# Side-chain swaps in a minibinder against Csd1

The binder covered a mostly helical surface of the CRISPR-associated protein Csd1 from Eubacterium, where exposed hydrophobic side chains lay among polar ones. Every structure and change in binding described here was computed, not measured.

Target sequence: MGLNQETNNEAYVLGRIFSVIEDIQKTAKPKIVSNIADQCFSTACMKPLSVFPFIINQSSLWMREIGYKKPEKKEIYKEILINLYAKLTGGTELTYPKTLRIEEQGTFQFGYFHQKNEMAQYF

Starting binder, 64 residues: MASRARRANRRPATPEQIRAIRRFLALVRRYRRELGYETARELAESFLEMQRDRFPNVDDLRFD

Here is the predicted structure of the unmutated complex.
């Protein structure tokens, strides 16, 4: 999309990743009242380093739970995340910006909504 | 609430920060057709809600 090309691609990809992890949490914990978006979306937008190491680590645990009950869904999430992580790192260790500037916070939210809409079409 | 007390101690957005907010809104308006009008509104409103939570002096900024 044009916004992605004119802004920081890192922020866009991080927004997409956040959306996938939120959906993973919902699939693993369908009765949860307060999800990661309710708890830390604003912090993730503003200070990715403060949030992403934790939620990515939690997503691994949730993916194991999904694998027992919905293994086909786990495989879809796995493929999506592998592609997104590759865009952040080129296949090396994940690093995260300490902060995002205001326009990059907007680009994060664009990635978030774009990914959310795409996943609604797949499931 | 502790989160409300922390919001009450927030600093106002600087002129540079207000300009950054306005630049992003202008970008969403420019690409409204490509995004779809509903998606553009949702994006802009979510973005503004977050900025209003951070900055007490941006309540009057609007997407429309």
């Amino acid at each position: 999309m044009g916004l992605n090309q004119e802004t920081n691609n890192e922020a866009y990809v991080l927004g997409r990743i956040f959306s996938v992890i939120e959906d993973i949490q919902k699939t693993a914990k369908p009765k949860i009242v307060s999800n990661i978006a309710d708890q830390c979306f604003s912090t993730a937008c503003m200070k990715p380093l403060s949030v992403f190491p934790f939620i990515i680590n939690q997503s691994s645990l949730w993916m194991r739970e999904i694998g027992y009950k919905k293994p086909e869904k786990k495989e879809i999430y796995k493929e999506i995340l592998i592609n997104l992580y590759a865009k952040l790192t080129g296949g090396t260790e994940l690093t995260y910006p300490k902060t995002l500037r205001i326009e990059e916070q907007g680009t994060f939210q664009f990635g978030y909504f774009h990914q959310k809409n795409e996943m609604a079409q797949y499931f | 609430m502790a989160s409300r007390a922390r919001r009450a101690n927030r600093r106002p957005a600087t002129p540079e920060q207000i300009r950054a907010i306005r630049r992003f809104l202008a970008l969403v308006r420019r690409y409204r057709r490509e995004l779809g009008y509903e998606t553009a509104r949702e994006l802009a409103e979510s973005f503004l809600e977050m900025q209003r939570d951070r900055f007490p002096n941006v309540d009057d900024l609007r997407f429309d």

At the start, the binder's second and third helices lay along the target's helical stretch from I102 to F113. The second also reached the target's L3, and the third its S42, C45 and M46.

## Trial 1: A20->L, L43->G, R54->H

With A20->L, L43->G and R54->H, the predicted interaction suffered badly. No reliable pose emerged. Binder A20 had rested on target I102 and E103, L43 on target Q109 and F110, and R54 had hydrogen-bonded to target Q105. Glycine removes packing and weakens helices, but any of the swaps could have been responsible.

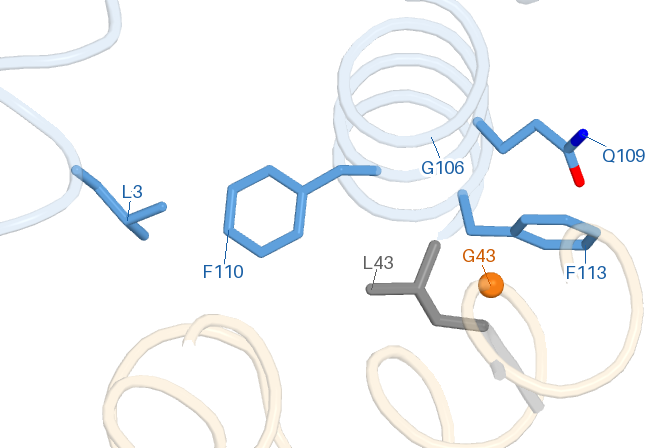
L43->G near target Q109, F110 and F113, with the old side chain gray, the new orange and target residues blue. These views use one predicted model apiece and draw its polar contacts as dashes; the text follows the consensus of the predictions, so the two can differ.

## Trial 2: L35->M, E42->K, L43->I

The L35->M, E42->K, L43->I variant was predicted to bind more avidly than the starting design, and became the best design so far. Binder M35 kept leucine's contacts with target L3 and F110, and K42, like the glutamate, only grazed target F113. In the third helix, I43 packed against target F110 and F113 instead of Q109 and F110. A branched hydrocarbon plausibly suited that aromatic pair, though its contribution was not isolated.

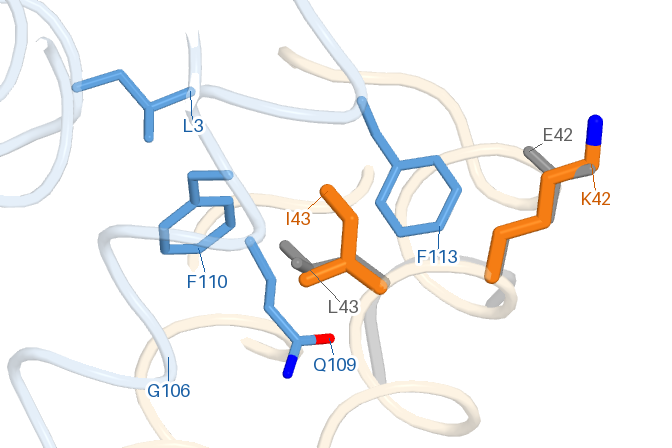
L43->I and E42->K near target Q109, F110 and F113.

## Trial 3: F24->M, V28->L, I43->L

The F24->M, V28->L, I43->L mutant was expected to bind far less avidly than the best design so far. Its placement was uncertain. All three original side chains had touched target F110, so reshaping them together may have spoiled the fit around that ring, even though each stayed hydrophobic.

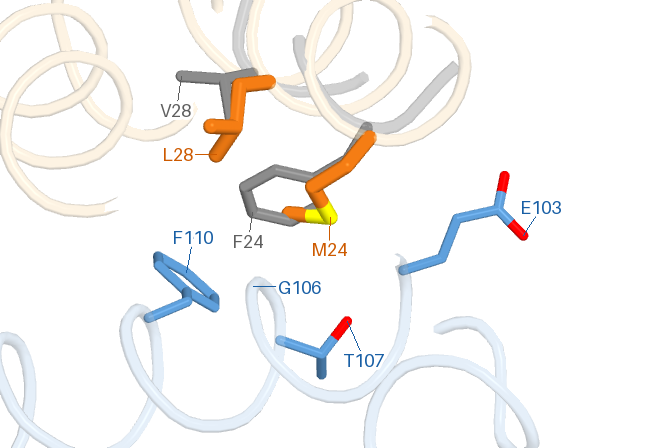
F24->M and V28->L near target G106, T107 and F110.

## Trial 4: M50->T

Judged against the best design so far, the M50->T variant's predicted hold was firmer, and the swap was kept. In the third helix, methionine had packed on target S42, C45 and Q105. Threonine met target F41 and S42 and hydrogen-bonded to Q109. A compact side chain with both methyl and hydroxyl groups seemed to suit this partly polar spot. The gain came despite binder M35 losing target L3 and binder R54 losing its bond to target Q105.

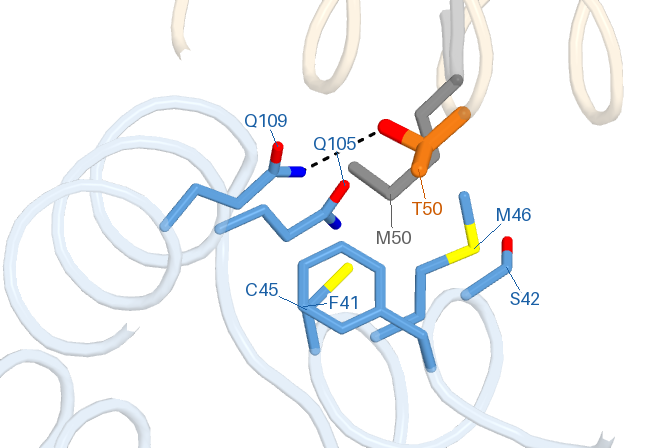
M50->T among target F41, S42, C45, Q105 and Q109.

## Trial 5: Q17->E, F55->Y, F63->Y

After Q17->E, F55->Y and F63->Y, the predicted affinity was higher, and all were carried forward. Binder positions 17 and 55 still touched target I102, while loop position 63 still had no steady partner, so these contacts did not explain the gain. Elsewhere, binder D53 gained a hydrogen bond to target S42, and binder F47 gained packing on target Q105 but lost its backbone bond to Q109.

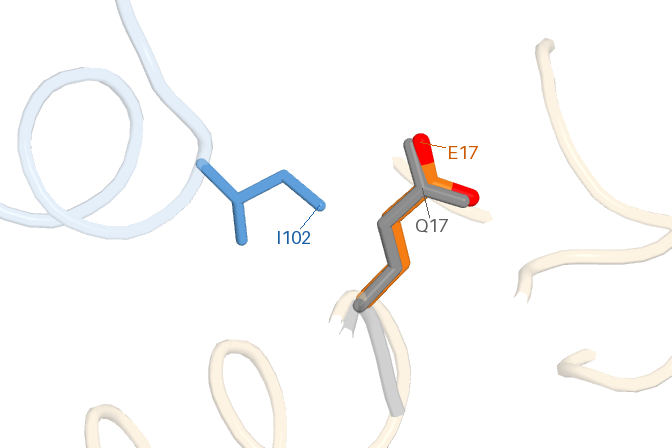
Q17->E beside target I102.

## Trial 6: F24->L, F47->W, T50->Q

With F24->L, F47->W and T50->Q, the modelled interaction suffered severely. The variant had no dependable pose. Binder F24 and F47 had both covered target G106, whose lack of a side chain lets rings approach the helix closely. Tryptophan may have crowded that space, or glutamine the site of binder T50 against target F41, S42 and C45.

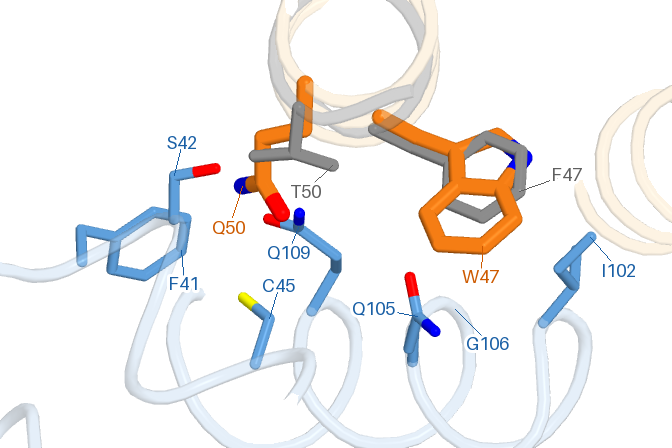
F47->W and T50->Q, laid onto the earlier pose, near target F41, S42, G106 and Q109.

## Trial 7: A20->I, F47->T, Y55->A

The A20->I, F47->T, Y55->A variant was expected to bind much less avidly than the best design so far. It could not be placed with confidence. Each original residue had touched target I102. Enlarging one and shrinking the others probably disrupted the binder's hydrophobic enclosure of it.

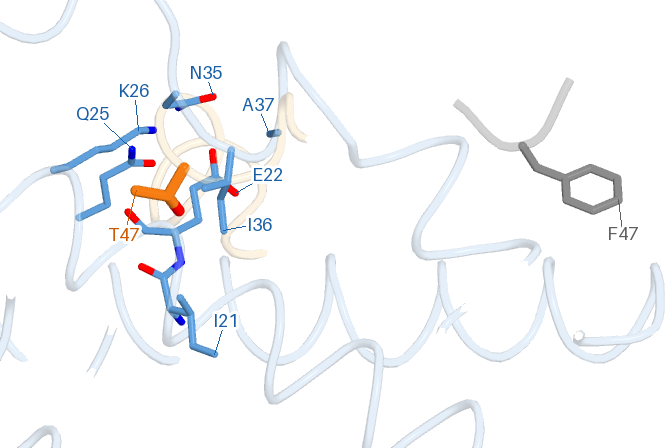
F47->T, laid onto the earlier pose, with target I21, Q25, I36 and A37.

## Trial 8: F24->Q, S46->W, F47->L

The F24->Q, S46->W, F47->L mutant was predicted to bind far less avidly than the best design so far. No convincing complex resulted. The swaps removed both binder rings over target G106, along with the serine hydroxyl that had bonded to target Q109. Their separate costs were unknown.

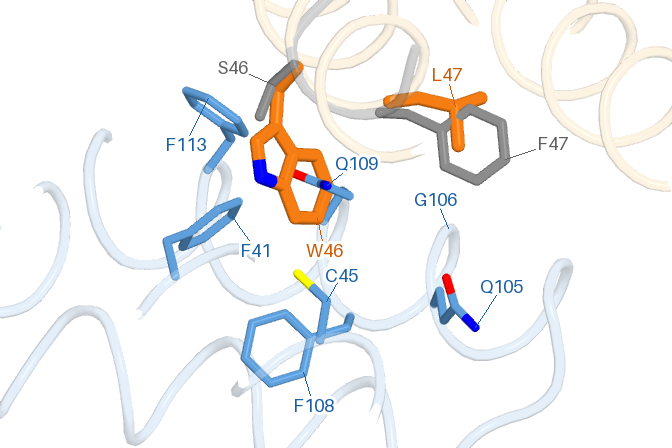
S46->W and F47->L, laid onto the earlier pose, near target G106, Q109 and F113.

## Trial 9: F24->I

Judged against the best design so far, the F24->I variant's computed hold was neither appreciably firmer nor looser, and F24 stayed. Isoleucine kept the second helix in contact with target G106, trading target F110 for E103. An aromatic ring was apparently not essential here, which cautioned against blaming earlier losses on its removal alone.

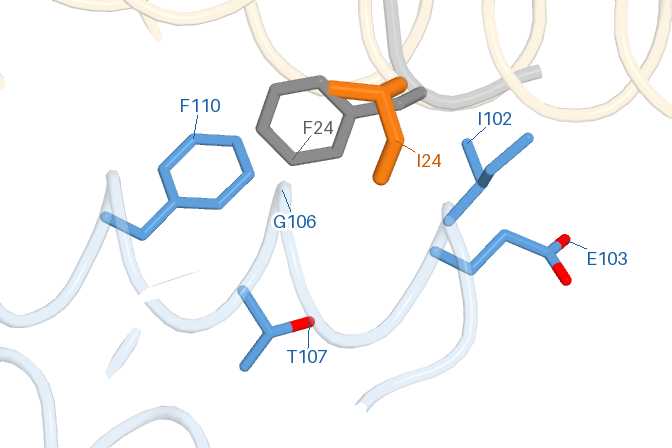
F24->I near target E103, G106 and F110.

## Trial 10: Y31->H, T50->S, Q51->E

After Y31->H, T50->S and Q51->E, the predicted affinity was much lower. No trustworthy pose remained. Binder Y31 had packed on target L3, and Q51 had hydrogen-bonded to target Q105. Glutamate replaces a neutral amide with a charge that cannot donate hydrogen bonds, while serine lacks threonine's methyl group. Either could have mattered, as could the smaller histidine ring.

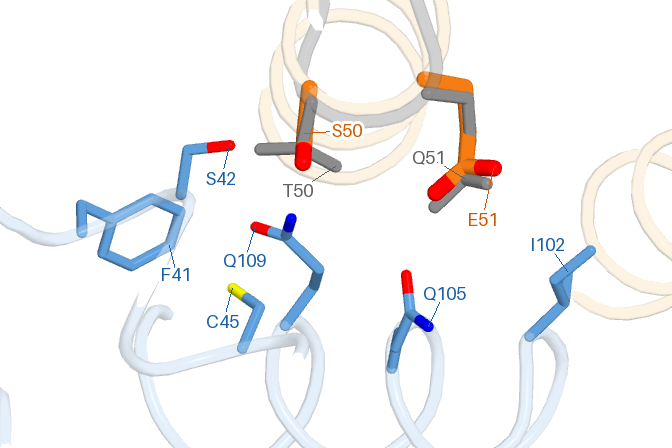
T50->S and Q51->E, laid onto the earlier pose, near target F41, S42 and Q105.

## Trial 11: R6->K, Y31->F, E34->A

With R6->K, Y31->F and E34->A, the predicted interaction was essentially unaffected, and the swaps were not kept. Binder F31 still packed on target L3, suggesting that the tyrosine hydroxyl was dispensable. Binder R6 and E34 had only brushed target Q39 and L3, respectively, and their replacements made no steady contact. Binder T39 also lost its hydrogen bond to target N117, while binder F47 regained its backbone bond to target Q109.

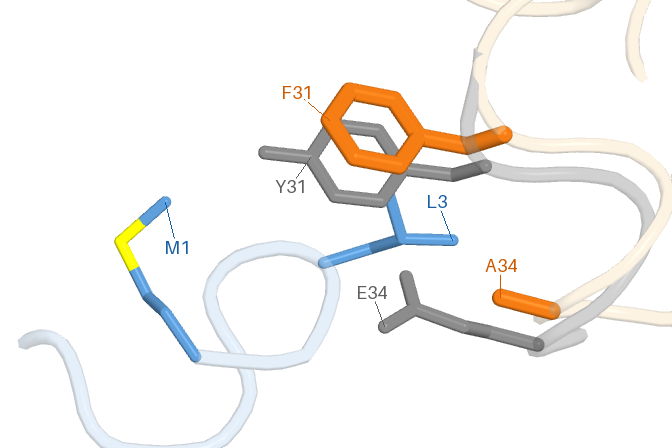
Y31->F and E34->A near target M1 and L3.

## Trial 12: A20->E, E34->M, Q51->I

The A20->E, E34->M, Q51->I variant was predicted to bind far less avidly than the best design so far. Binder E20 kept target I102 but lost E103, whose like charge may have repelled it. Binder I51 could not hydrogen-bond to target Q105 and only skimmed I102, and binder D53 lost its bond to target S42. New contacts, including binder M34 on target M1, evidently did not compensate.

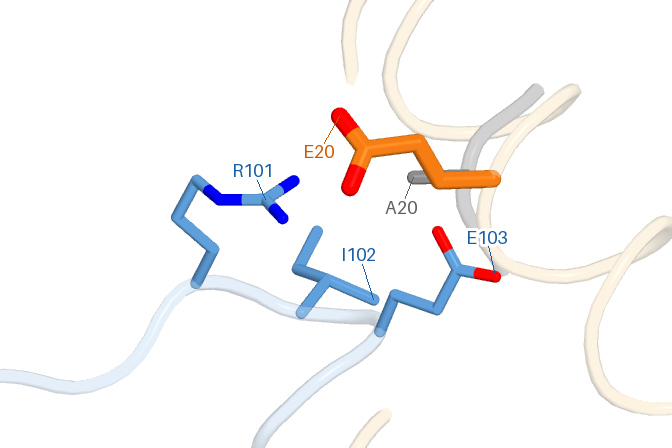
A20->E near target R101, I102 and E103.

## Trial 13: Q51->D

The Q51->D mutant was expected to bind much less avidly than the best design so far. This swap alone left the pose uncertain. Aspartate is shorter than glutamine and charged, so it probably could not reproduce the third helix's bond to target Q105. Glutamate and isoleucine here had also appeared in much poorer variants, consistent with a need for the neutral amide.

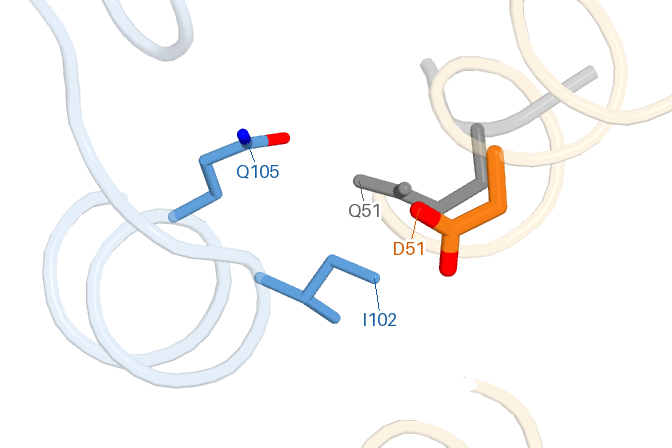
Q51->D beside target I102 and Q105.

## Trial 14: A20->H, F47->T, T50->S

Judged against the best design so far, the A20->H, F47->T, T50->S variant's predicted hold was far looser. Its position was unresolved. Histidine added bulk where alanine had sat against target I102 and E103, while threonine was probably too small to replace a ring spanning target I102, Q105, G106 and Q109. Neither these swaps nor the serine had been tested alone.

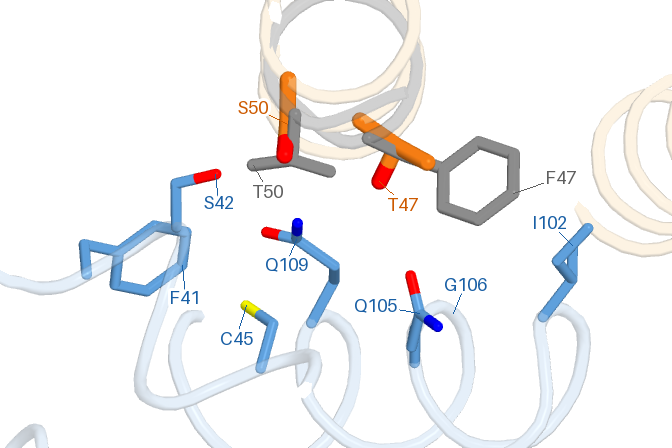
F47->T and T50->S, laid onto the earlier pose, near target F41, S42, G106 and Q109.

## Trial 15: F24->L, M35->W, I43->E

After F24->L, M35->W and I43->E, the computed affinity was far lower. No credible pose was found. All three binder positions had packed on target F110. Placing a carboxylate against that ring was a plausible cost, as was the bulk of tryptophan.

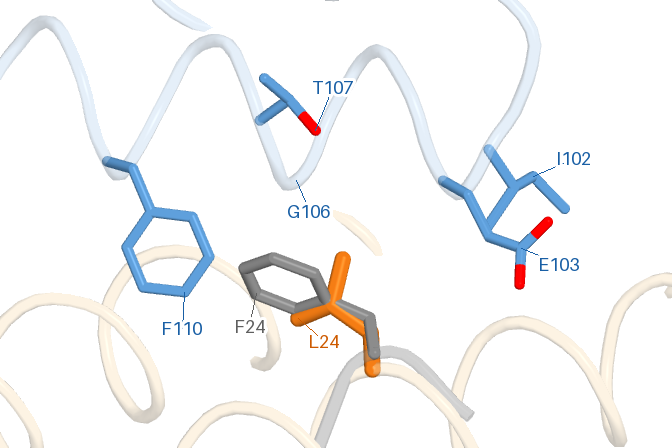
F24->L, laid onto the earlier pose, near target G106 and F110.

## Trial 16: I43->K

With I43->K, the predicted interaction suffered greatly. This single swap was enough to lose a well-defined pose. Isoleucine had nestled against target Q109, F110 and F113, where lysine's charge was probably costly to shield from water. That reading also fitted the poor variant with glutamate here.

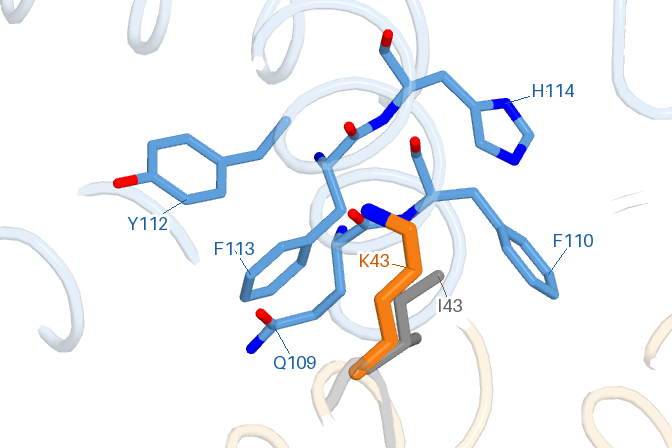
I43->K, laid onto the earlier pose, near target Q109, F110 and F113.

## The resulting design

The best design overall came from trial 5 and carried Q17->E, L35->M, E42->K, L43->I, M50->T, F55->Y and F63->Y. It was predicted to bind far better than the start, with a confidently modelled interface.

Final sequence: MASRARRANRRPATPEEIRAIRRFLALVRRYRREMGYETARKIAESFLETQRDRYPNVDDLRYD

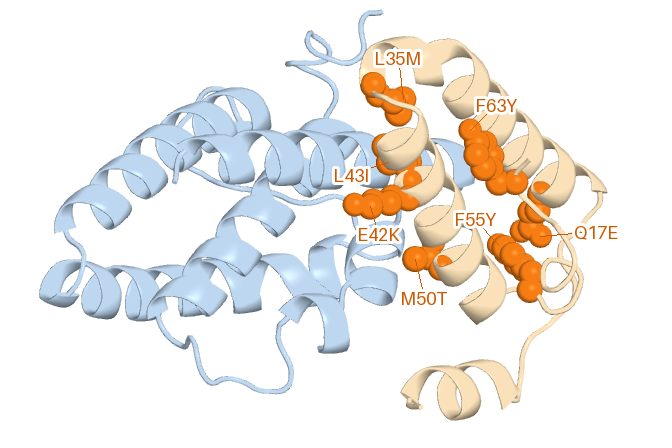
The whole final complex, with the target pale blue, the binder pale orange and side chains that differ from the start as orange spheres.

## What this target wants

The predictions favored hydrophobic cover for the target's I102, G106, F110 and F113. At binder position 43, that meant isoleucine rather than a charged residue. Position 24 accepted phenylalanine or isoleucine, and position 31 either tyrosine or phenylalanine against target L3. Small A20 and aromatic F47 looked worth preserving, though they were only replaced alongside other swaps.

Among the polar contacts, the predictions favored compact threonine at binder position 50, beside target F41, S42 and C45, and glutamine at 51, bonded to target Q105. The final model also paired binder R23 with target E103, binder S46 with target Q109, and binder D53 and R54 with target S42. The clearest things to avoid were lysine at 43 and aspartate at 51, each enough alone to cause a large predicted loss.